# An antibody Fv against a Pseudomonas acyl carrier protein

A tryptophan stands on a helix of our target, a Pseudomonas acyl carrier protein, in a site that mixes hydrophobic and acidic side chains. Every structure and binding outcome here is predicted by computer, not measured.

Target: MRSRLYIAFQLQWILASFLEQSLHRIQPNVTLDELGADSFDVVELQAIVEETFSISIPRQIRTYTTFADLVELVCSLLPPR

Starting Fv: VH: QVQLQQSGADLVRPGASVKLSCTASGFKSIISFMHWVKQRPEQGLEWIGRILLYIGEAKYAPKFQDKATLTADTSSNTAYLQLSSLTSEDTAVYYCGRSTRGSSWGQGTTLTVSS VL: DIVMTQSQKLMSTSVGDRVSITCKASQIIYNRLAWYQQKPGQSPKPLIYLASTRYTGVPDRFTGSGSGTDFTLTINNVQSDDLADYFCLQIYSVPQTFGAGTKLELK

Modelled complex:
């Protein structure tokens, strides 16, 4: 069961854990670089997300990618329920 | 600040299996990949595979698909490389490595397969 | 699998020289390339990631350049401490793959 809300919570937990941030900092409009990610971090994060959700992200996520962008991206790549 | 401590050198017979370990300290995130690399004295470096620690899922280079098994124990922050059906070709130094910022490698484990 | 080719296996140099070590990918990997240094009996040490960014503590005389398929590690003002093996690693796709390495030795 992979509702949008569940996906958003998983991504929030992944970001907070990987970037060592509090969960409350993961707001819709926050960018990855505002959470402390550099260019190397976003490459690693993309691989983590791809393996977590068993998806292939067709374009590189960026340091300016927002949390909301990432949620939308992952949701768009998962099969319909 | 992450330090990776690998298990000690091992001498094993052909046909046996061995399980090598790599423990992370000074950094505690389970949201990371642990990579394993093989190095033989006259050969280059070979990427064996990686495991995503918190879900225990691994990906392997095709060459190692039937030789290596990667596992993890998140409670002890330890990754394992199991090598099966050992032959002289498995004699090598094995490294674990973290691929996040500040990339770090363990000190290596020397495995000798000898009759 | 993406093949990484380091065409120079062995390079002889003198202290103070400038050397360039090349690495070529069999397909476009953009900037997903790292460089490592390894001295005898030691673990590999990271030098460069994302083709051109130095890891913390790596001296400025190490520079990485290139993108796509052709990459270069340049060592300016070579020191005796720089005598080592150097290899590239592509991190663009699984399986990740290493170049065969370039040994830098003193003339």
């Amino acid at each position: 069961m992979r509702s949008r809300l569940y996906i958003a919570f998983q991504l929030q937990w992944i970001l907070a854990s990987f970037l060592e941030q509090s969960l409350h900092r993961i707001q819709p409009n926050v960018t990855l670089d505002e959470l402390g990610a550099d260019s190397f971090d976003v490459v690693e994060l993309q691989a983590i997300v791809e393996e977590t959700f068993s998806i292939s992200i067709p374009r590189q996520i960026r340091t300016y990618t927002t949390f909301a962008d990432l949620v939308e991206l992952v949701c768009s790549l998962l099969p319909p329920r | 600040q992450v330090q990776l401590q690998q298990s000690g050198a091992d001498l094993v017979r052909p046909g046996a299996s061995v399980k090598l370990s790599c423990t992370a300290s000074g950094f505690k995130s389970i949201i990371s990949f642990m990579h394993w690399v093989k190095q033989r004295p006259e050969q280059g470096l070979e990427w064996i595979g990686r495991i995503l620690l918190y879900i225990g899922e691994a990906k392997y280079a095709p060459k190692f698909q039937d030789k290596a098994t990667l596992t993890a124990d998140t409670s002890s922050n330890t990754a394992y490389l199991q090598l099966s059906s050992l032959t002289s070709e498995d004699t090598a130094v094995y490294y674990c490595g973290r691929s996040t910022r500040g990339s770090s490698w363990g000190q290596g484990t020397t495995l000798t397969v000898s009759s | 699998d993406i093949v990484m080719t380091q065409s120079q296996k062995l390079m002889s140099t003198s202290v103070g020289d400038r050397v360039s070590i090349t690495c070529k990918a069999s397909q476009i990997i953009y900037n997903r390339l790292a460089w490592y240094q390894q001295k005898p009996g030691q673990s590999p040490k990271p030098l460069i990631y994302l083709a051109s960014t130095r890891y913390t503590g790596v001296p400025d005389r190490f520079t990485g350049s290139g993108s796509g398929t052709d990459f270069t590690l340049t060592i300016n003002n070579v020191q005796s401490d720089d005598l080592a093996d150097y290899f590239c690693l592509q991190i663009y796709s699984v399986p990740q793959t290493f170049g065969a390495g370039t040994k830098l030795e003193l003339k």

Numbering is sequential along each chain. Binder residues carry VH or VL; all others are the target's. Each trial alters the best design so far, the incumbent, and is compared with it.

## The helical face and its acidic border

Problem: Is VH F33→L worth pursuing for binding?

Solution: No, it is predicted to bind worse. The CDR-H1 ring lies across A47, I48 and E51, whereas leucine reaches only A47. The VH K59 salt bridge to E51 also goes, suggesting that the ring steadies its surroundings.

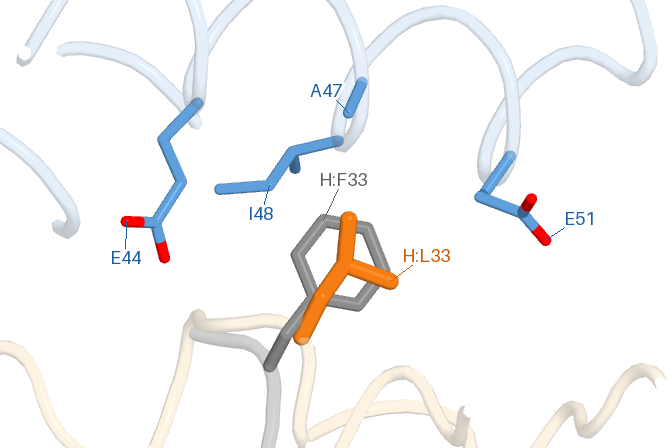
VH F33→L beside E44, A47, I48 and E51, with the old side chain gray, the new orange and target residues blue. In every panel, a dashed line is a polar contact in that particular model; the text goes by what most predictions agree on, which may be fewer bonds.

Problem: What is the likely effect of VL Y49→R?

Solution: Likely no real change in binding. This framework position keeps its contact with F40, and arginine adds a salt bridge to D38, perhaps too exposed to water to pay.

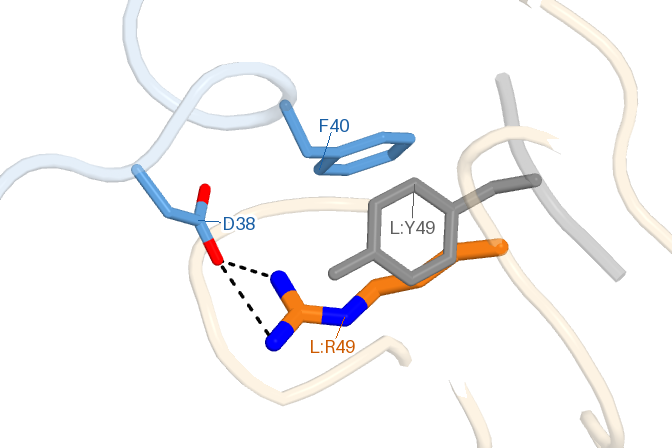
VL Y49→R beside D38 and F40.

Problem: What happens to affinity with VL Y49→I?

Solution: Predicted affinity holds steady. Isoleucine also rests against F40, which apparently needs no aromatic partner here.

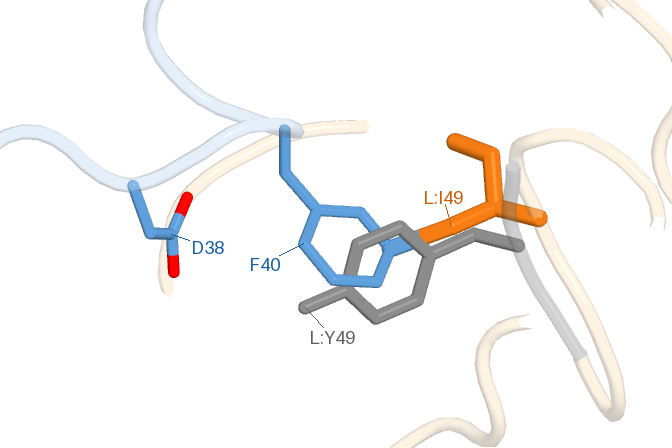
VL Y49→I beside D38 and F40.

Problem: Judge VH I55→K: does binding drop?

Solution: No, modelled binding stays level. This CDR-H2 isoleucine only grazes E51 and T52. Lysine hydrogen-bonds to the T52 backbone, but may merely be replacing water.

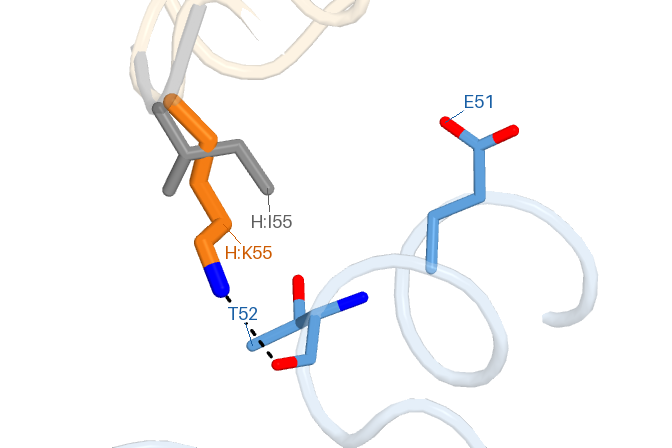
VH I55→K beside E51 and T52.

Problem: Does VH F33→I improve binding?

Solution: No, predicted binding is far worse, and no reliable complex emerges. Like leucine, isoleucine probably cannot replace the broad ring spanning A47, I48 and E51.

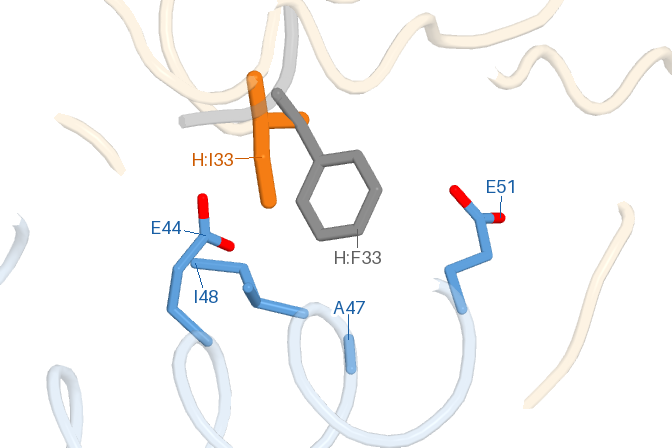
VH F33→I, laid onto the earlier design's pose, beside E44, A47, I48 and E51.

Problem: Does VH T100→I hurt binding?

Solution: No, computed binding is essentially unchanged. The CDR-H3 threonine touches F18 and E44, while isoleucine just brushes F40, so those contacts seem dispensable.

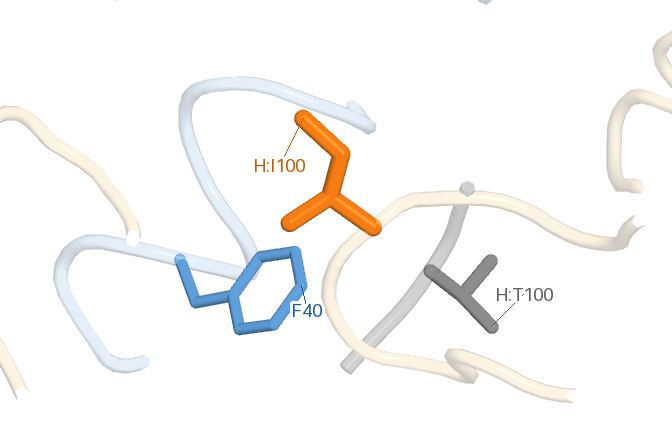
VH T100→I beside F40, with the old binder laid onto the new pose.

## CDR-H1 and CDR-H2 along the helices

Problem: Are VH L52→Y, VH K59→E and VL R32→K worth pursuing together?

Solution: No, the variant is predicted to bind worse. Tyrosine extends leucine's I48 contact to E51 and T52, but glutamate puts negative charge beside E51, where lysine made a salt bridge. The VH R50 bridge to E51 goes too, and VL K32 lacks arginine's hydrogen bond to Q60. Repulsion is plausible, though this trial cannot apportion blame.

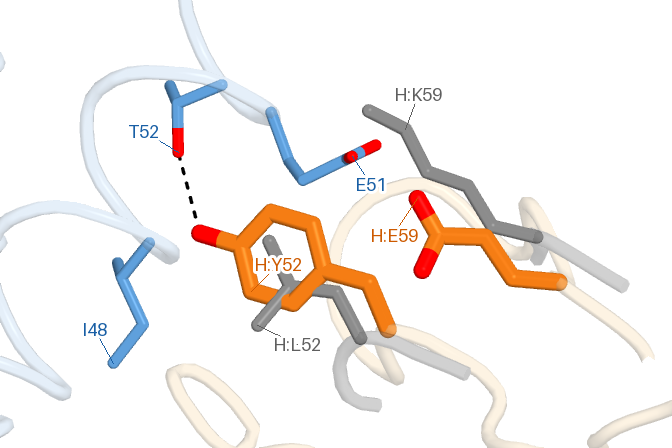
VH L52→Y and VH K59→E beside I48, E51 and T52.

Problem: What is the likely effect of VH Y54→T?

Solution: Likely a loss in binding. The CDR-H2 tyrosine leans on W13 and hydrogen-bonds to T52. Threonine scarcely reaches W13 and seems too short for either job.

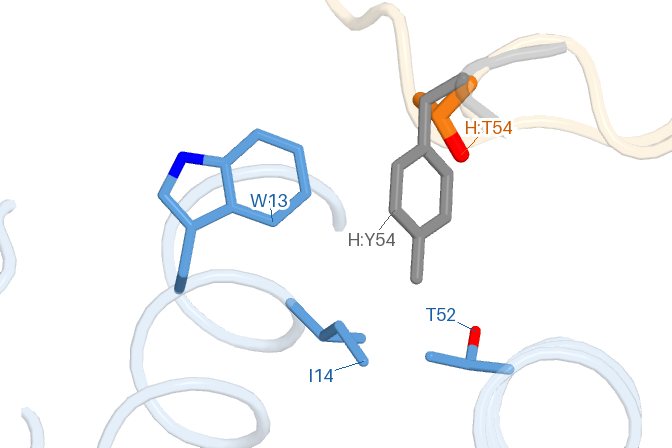
VH Y54→T beside W13, I14 and T52.

Problem: What happens to affinity with VH L52→I?

Solution: Predicted affinity falls steeply, with no trustworthy placement on the target. Leucine sits against I48; its isomer branches closer to the backbone, which may spoil that fit.

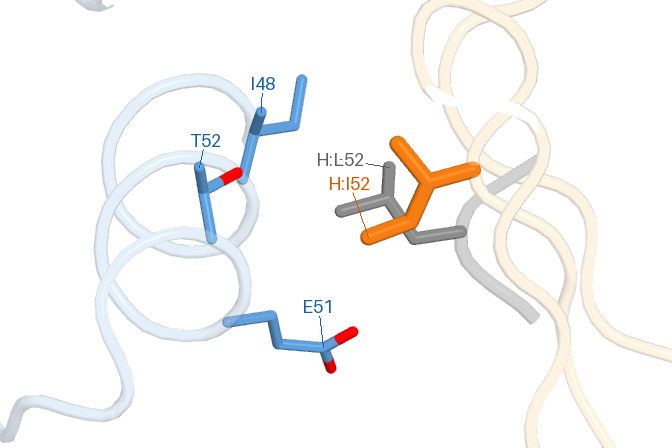
VH L52→I beside I48, E51 and T52.

Problem: Judge VH S32→Y: does binding drop?

Solution: No, modelled binding climbs, and this variant becomes the incumbent. Neither side chain steadily touches the target, although VH Y54 now nestles against T52. Tyrosine may brace CDR-H1, but its contacts do not explain the gain.

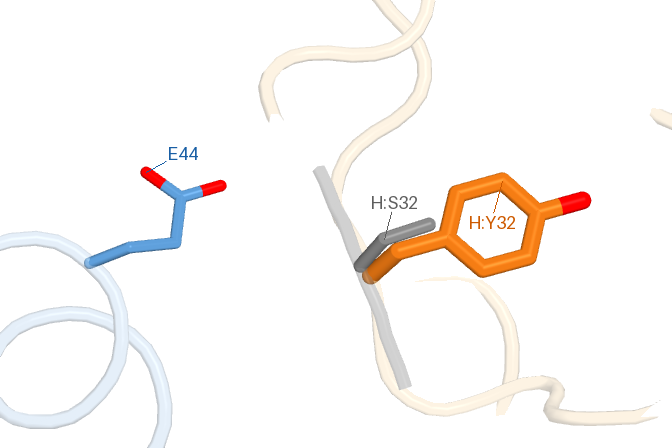
VH S32→Y near E44.

Problem: Do VH I31→Y, VL R32→V and VL L50→S together improve binding?

Solution: No, predicted binding is far worse. Tyrosine keeps isoleucine's contacts with W13, I14 and S17 but loses I48, and VH Y54 parts from W13. Valine gains F40 but gives up the Q60 hydrogen bond, while serine trades contact with S39 and F40 for a hydrogen bond to D38. Crowding near W13 is possible, but no replacement is isolated.

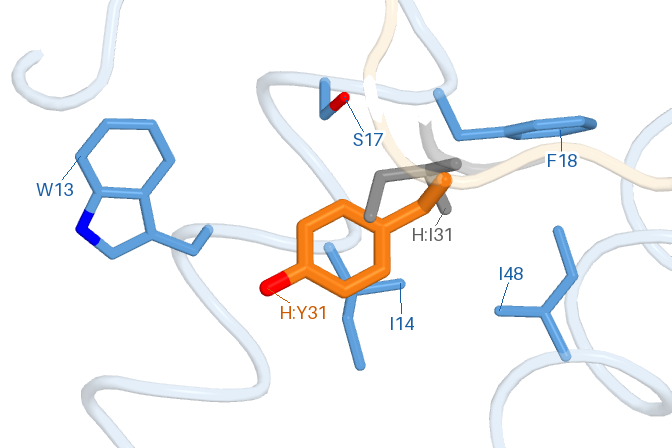
VH I31→Y beside W13, I14, S17, F18 and I48.

Problem: Does VH I31→V hurt binding?

Solution: No, it is predicted to help, and joins VH Y32 in the incumbent. Valine still meets W13, S17 and I48, shedding only I14 in this model. One carbon fewer may let CDR-H1 settle more comfortably against the helices.

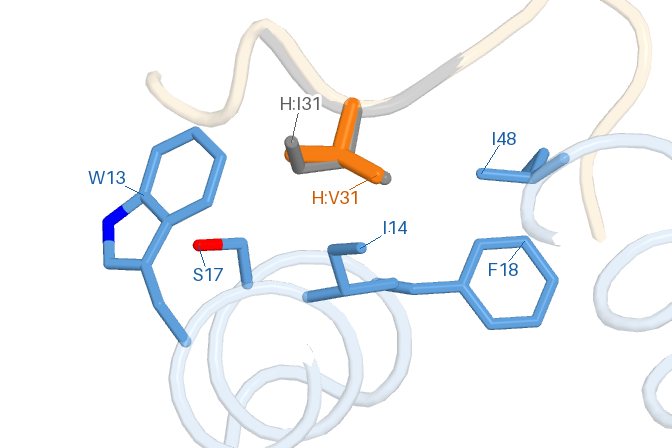
VH I31→V beside W13, I14, S17, F18 and I48.

Problem: Is VH L52→S worth pursuing for binding?

Solution: No, it is predicted to bind far worse, without a dependable pose. Small, polar serine presumably leaves I48 uncovered. Since isoleucine also fares badly, shape seems to matter as well as hydrophobicity.

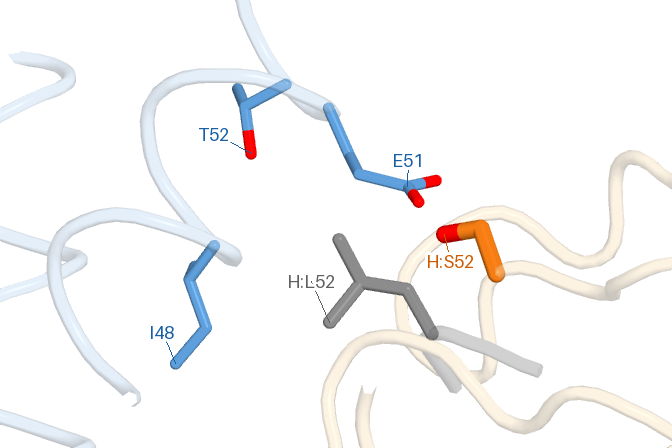
VH L52→S beside I48, E51 and T52.

## CDR-H3 and the rim of the site

Problem: What is the likely effect of VH G102→R?

Solution: Likely no real change in binding. Glycine makes no lasting contact, while arginine forms a salt bridge to E20. Ordering a long side chain beside a target loop may cancel the benefit.

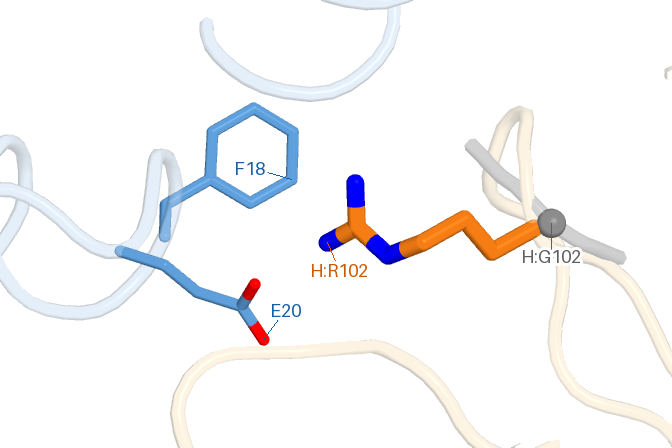
VH G102→R beside F18 and E20.

Problem: What happens to affinity with VH I55→V, VH S99→F and VL Y49→N together?

Solution: Predicted affinity holds steady. Valine remains marginal near T52, phenylalanine forfeits serine's hydrogen bond to E44, and asparagine keeps F40 but drops the incumbent's hydrogen bond to D38. New bonds to E44 from VH T100 and the VH F33 backbone may compensate.

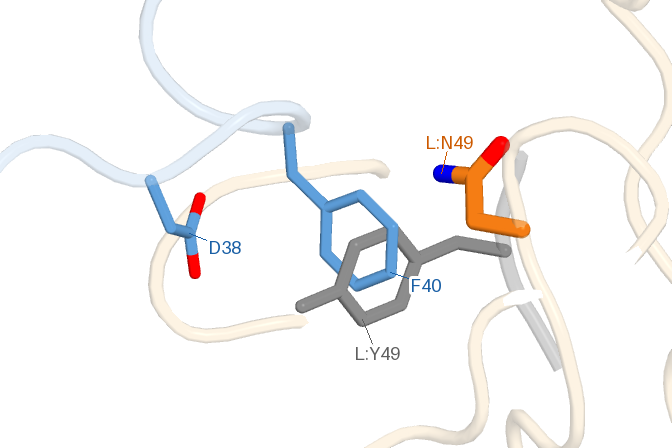
VL Y49→N beside D38 and F40.

Problem: Judge VL R32→K: does binding drop?

Solution: No, computed binding stays level. In CDR-L1, lysine preserves both the V43 contact and the Q60 hydrogen bond. This makes it a less likely cause of the loss in the earlier trial with VH L52→Y and VH K59→E, although the incumbent has since changed.

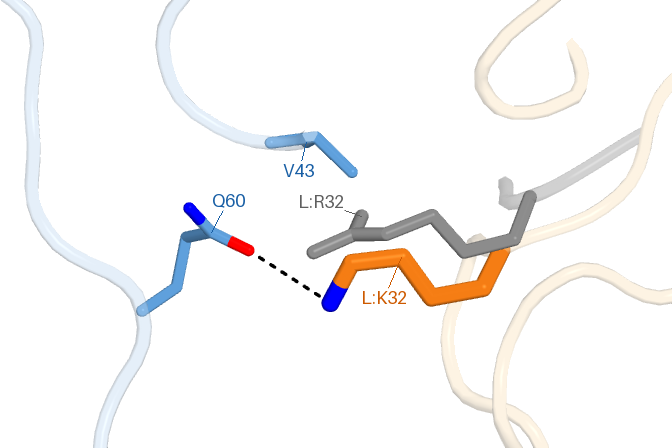
VL R32→K beside V43 and Q60.

Problem: Do VH E57→L, VH S99→I and VH T100→S together improve binding?

Solution: Yes, predicted binding goes up, and all three enter the incumbent. Leucine turns a like-charge encounter with E51 into close packing. The CDR-H3 replacements surrender an E44 hydrogen bond and an F18 contact, and only skim F40 and E44. Meanwhile, salt bridges appear from VH R98 to E44 and VH R101 to D38. Better charge matching is a reasonable inference, but no single replacement can take the credit.

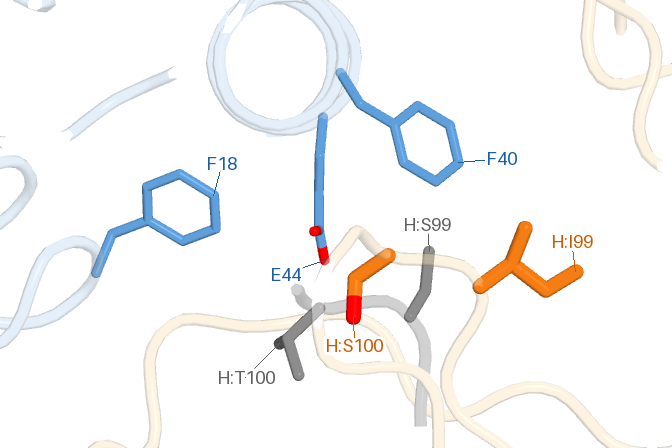
VH T100→S and VH S99→I beside F18, F40 and E44.

Problem: Does VH F27→M hurt binding?

Solution: No, predicted binding is essentially unchanged, so the incumbent stays. The CDR-H1 ring rests on E20 and methionine hardly reaches it, suggesting that this edge contributes little.

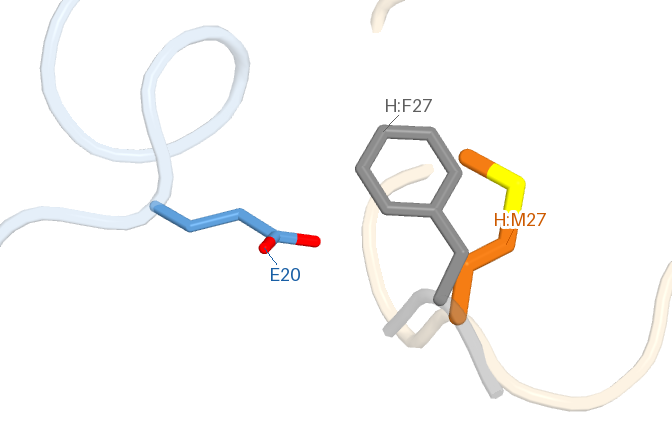
VH F27→M beside E20.

## The whole interface

The best design carries VH I31→V, S32→Y, E57→L, S99→I and T100→S, with VL unchanged. It is predicted to bind far better than the start, through a confidently modelled interface.

Final Fv: VH: QVQLQQSGADLVRPGASVKLSCTASGFKSIVYFMHWVKQRPEQGLEWIGRILLYIGLAKYAPKFQDKATLTADTSSNTAYLQLSSLTSEDTAVYYCGRISRGSSWGQGTTLTVSS VL: DIVMTQSQKLMSTSVGDRVSITCKASQIIYNRLAWYQQKPGQSPKPLIYLASTRYTGVPDRFTGSGSGTDFTLTINNVQSDDLADYFCLQIYSVPQTFGAGTKLELK

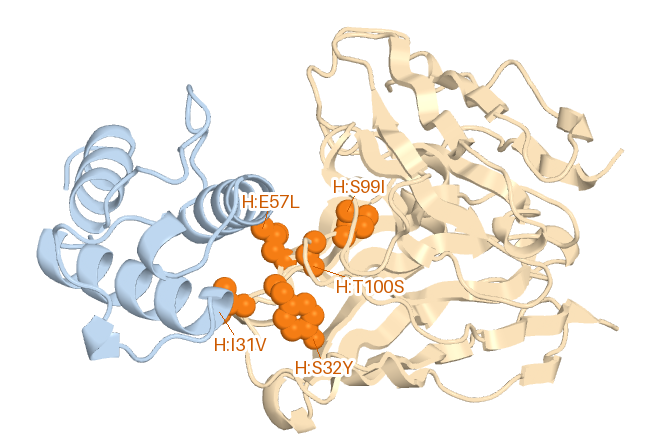
The final complex, with the target pale blue, the binder pale orange and side chains differing from the start as orange spheres.

What does this target want? The predictions favor closely fitted side chains around W13 and I48: compact valine at VH 31, a phenylalanine ring at VH 33, leucine at VH 52, and tyrosine at VH 54 to reach both W13 and T52. They also favor tyrosine at VH 32, apparently indirectly.

Around that core, the favored design answers acid with base: VH R50 and VH K59 meet E51, VH R98 meets E44, and VH R101 meets D38 and D41. VH 27, 55, 100 and 102 and VL 49 tolerate the replacements tried, and VL 32 accepts arginine or lysine. Extra salt bridges at the rim bring no predicted gain by themselves.

The predictions argue against leucine or isoleucine at VH 33, isoleucine or serine at VH 52, and shortening VH 54 to threonine. More tentatively, since the evidence comes from combined replacements, they disfavor bulk at VH 31 and negative charge facing E51.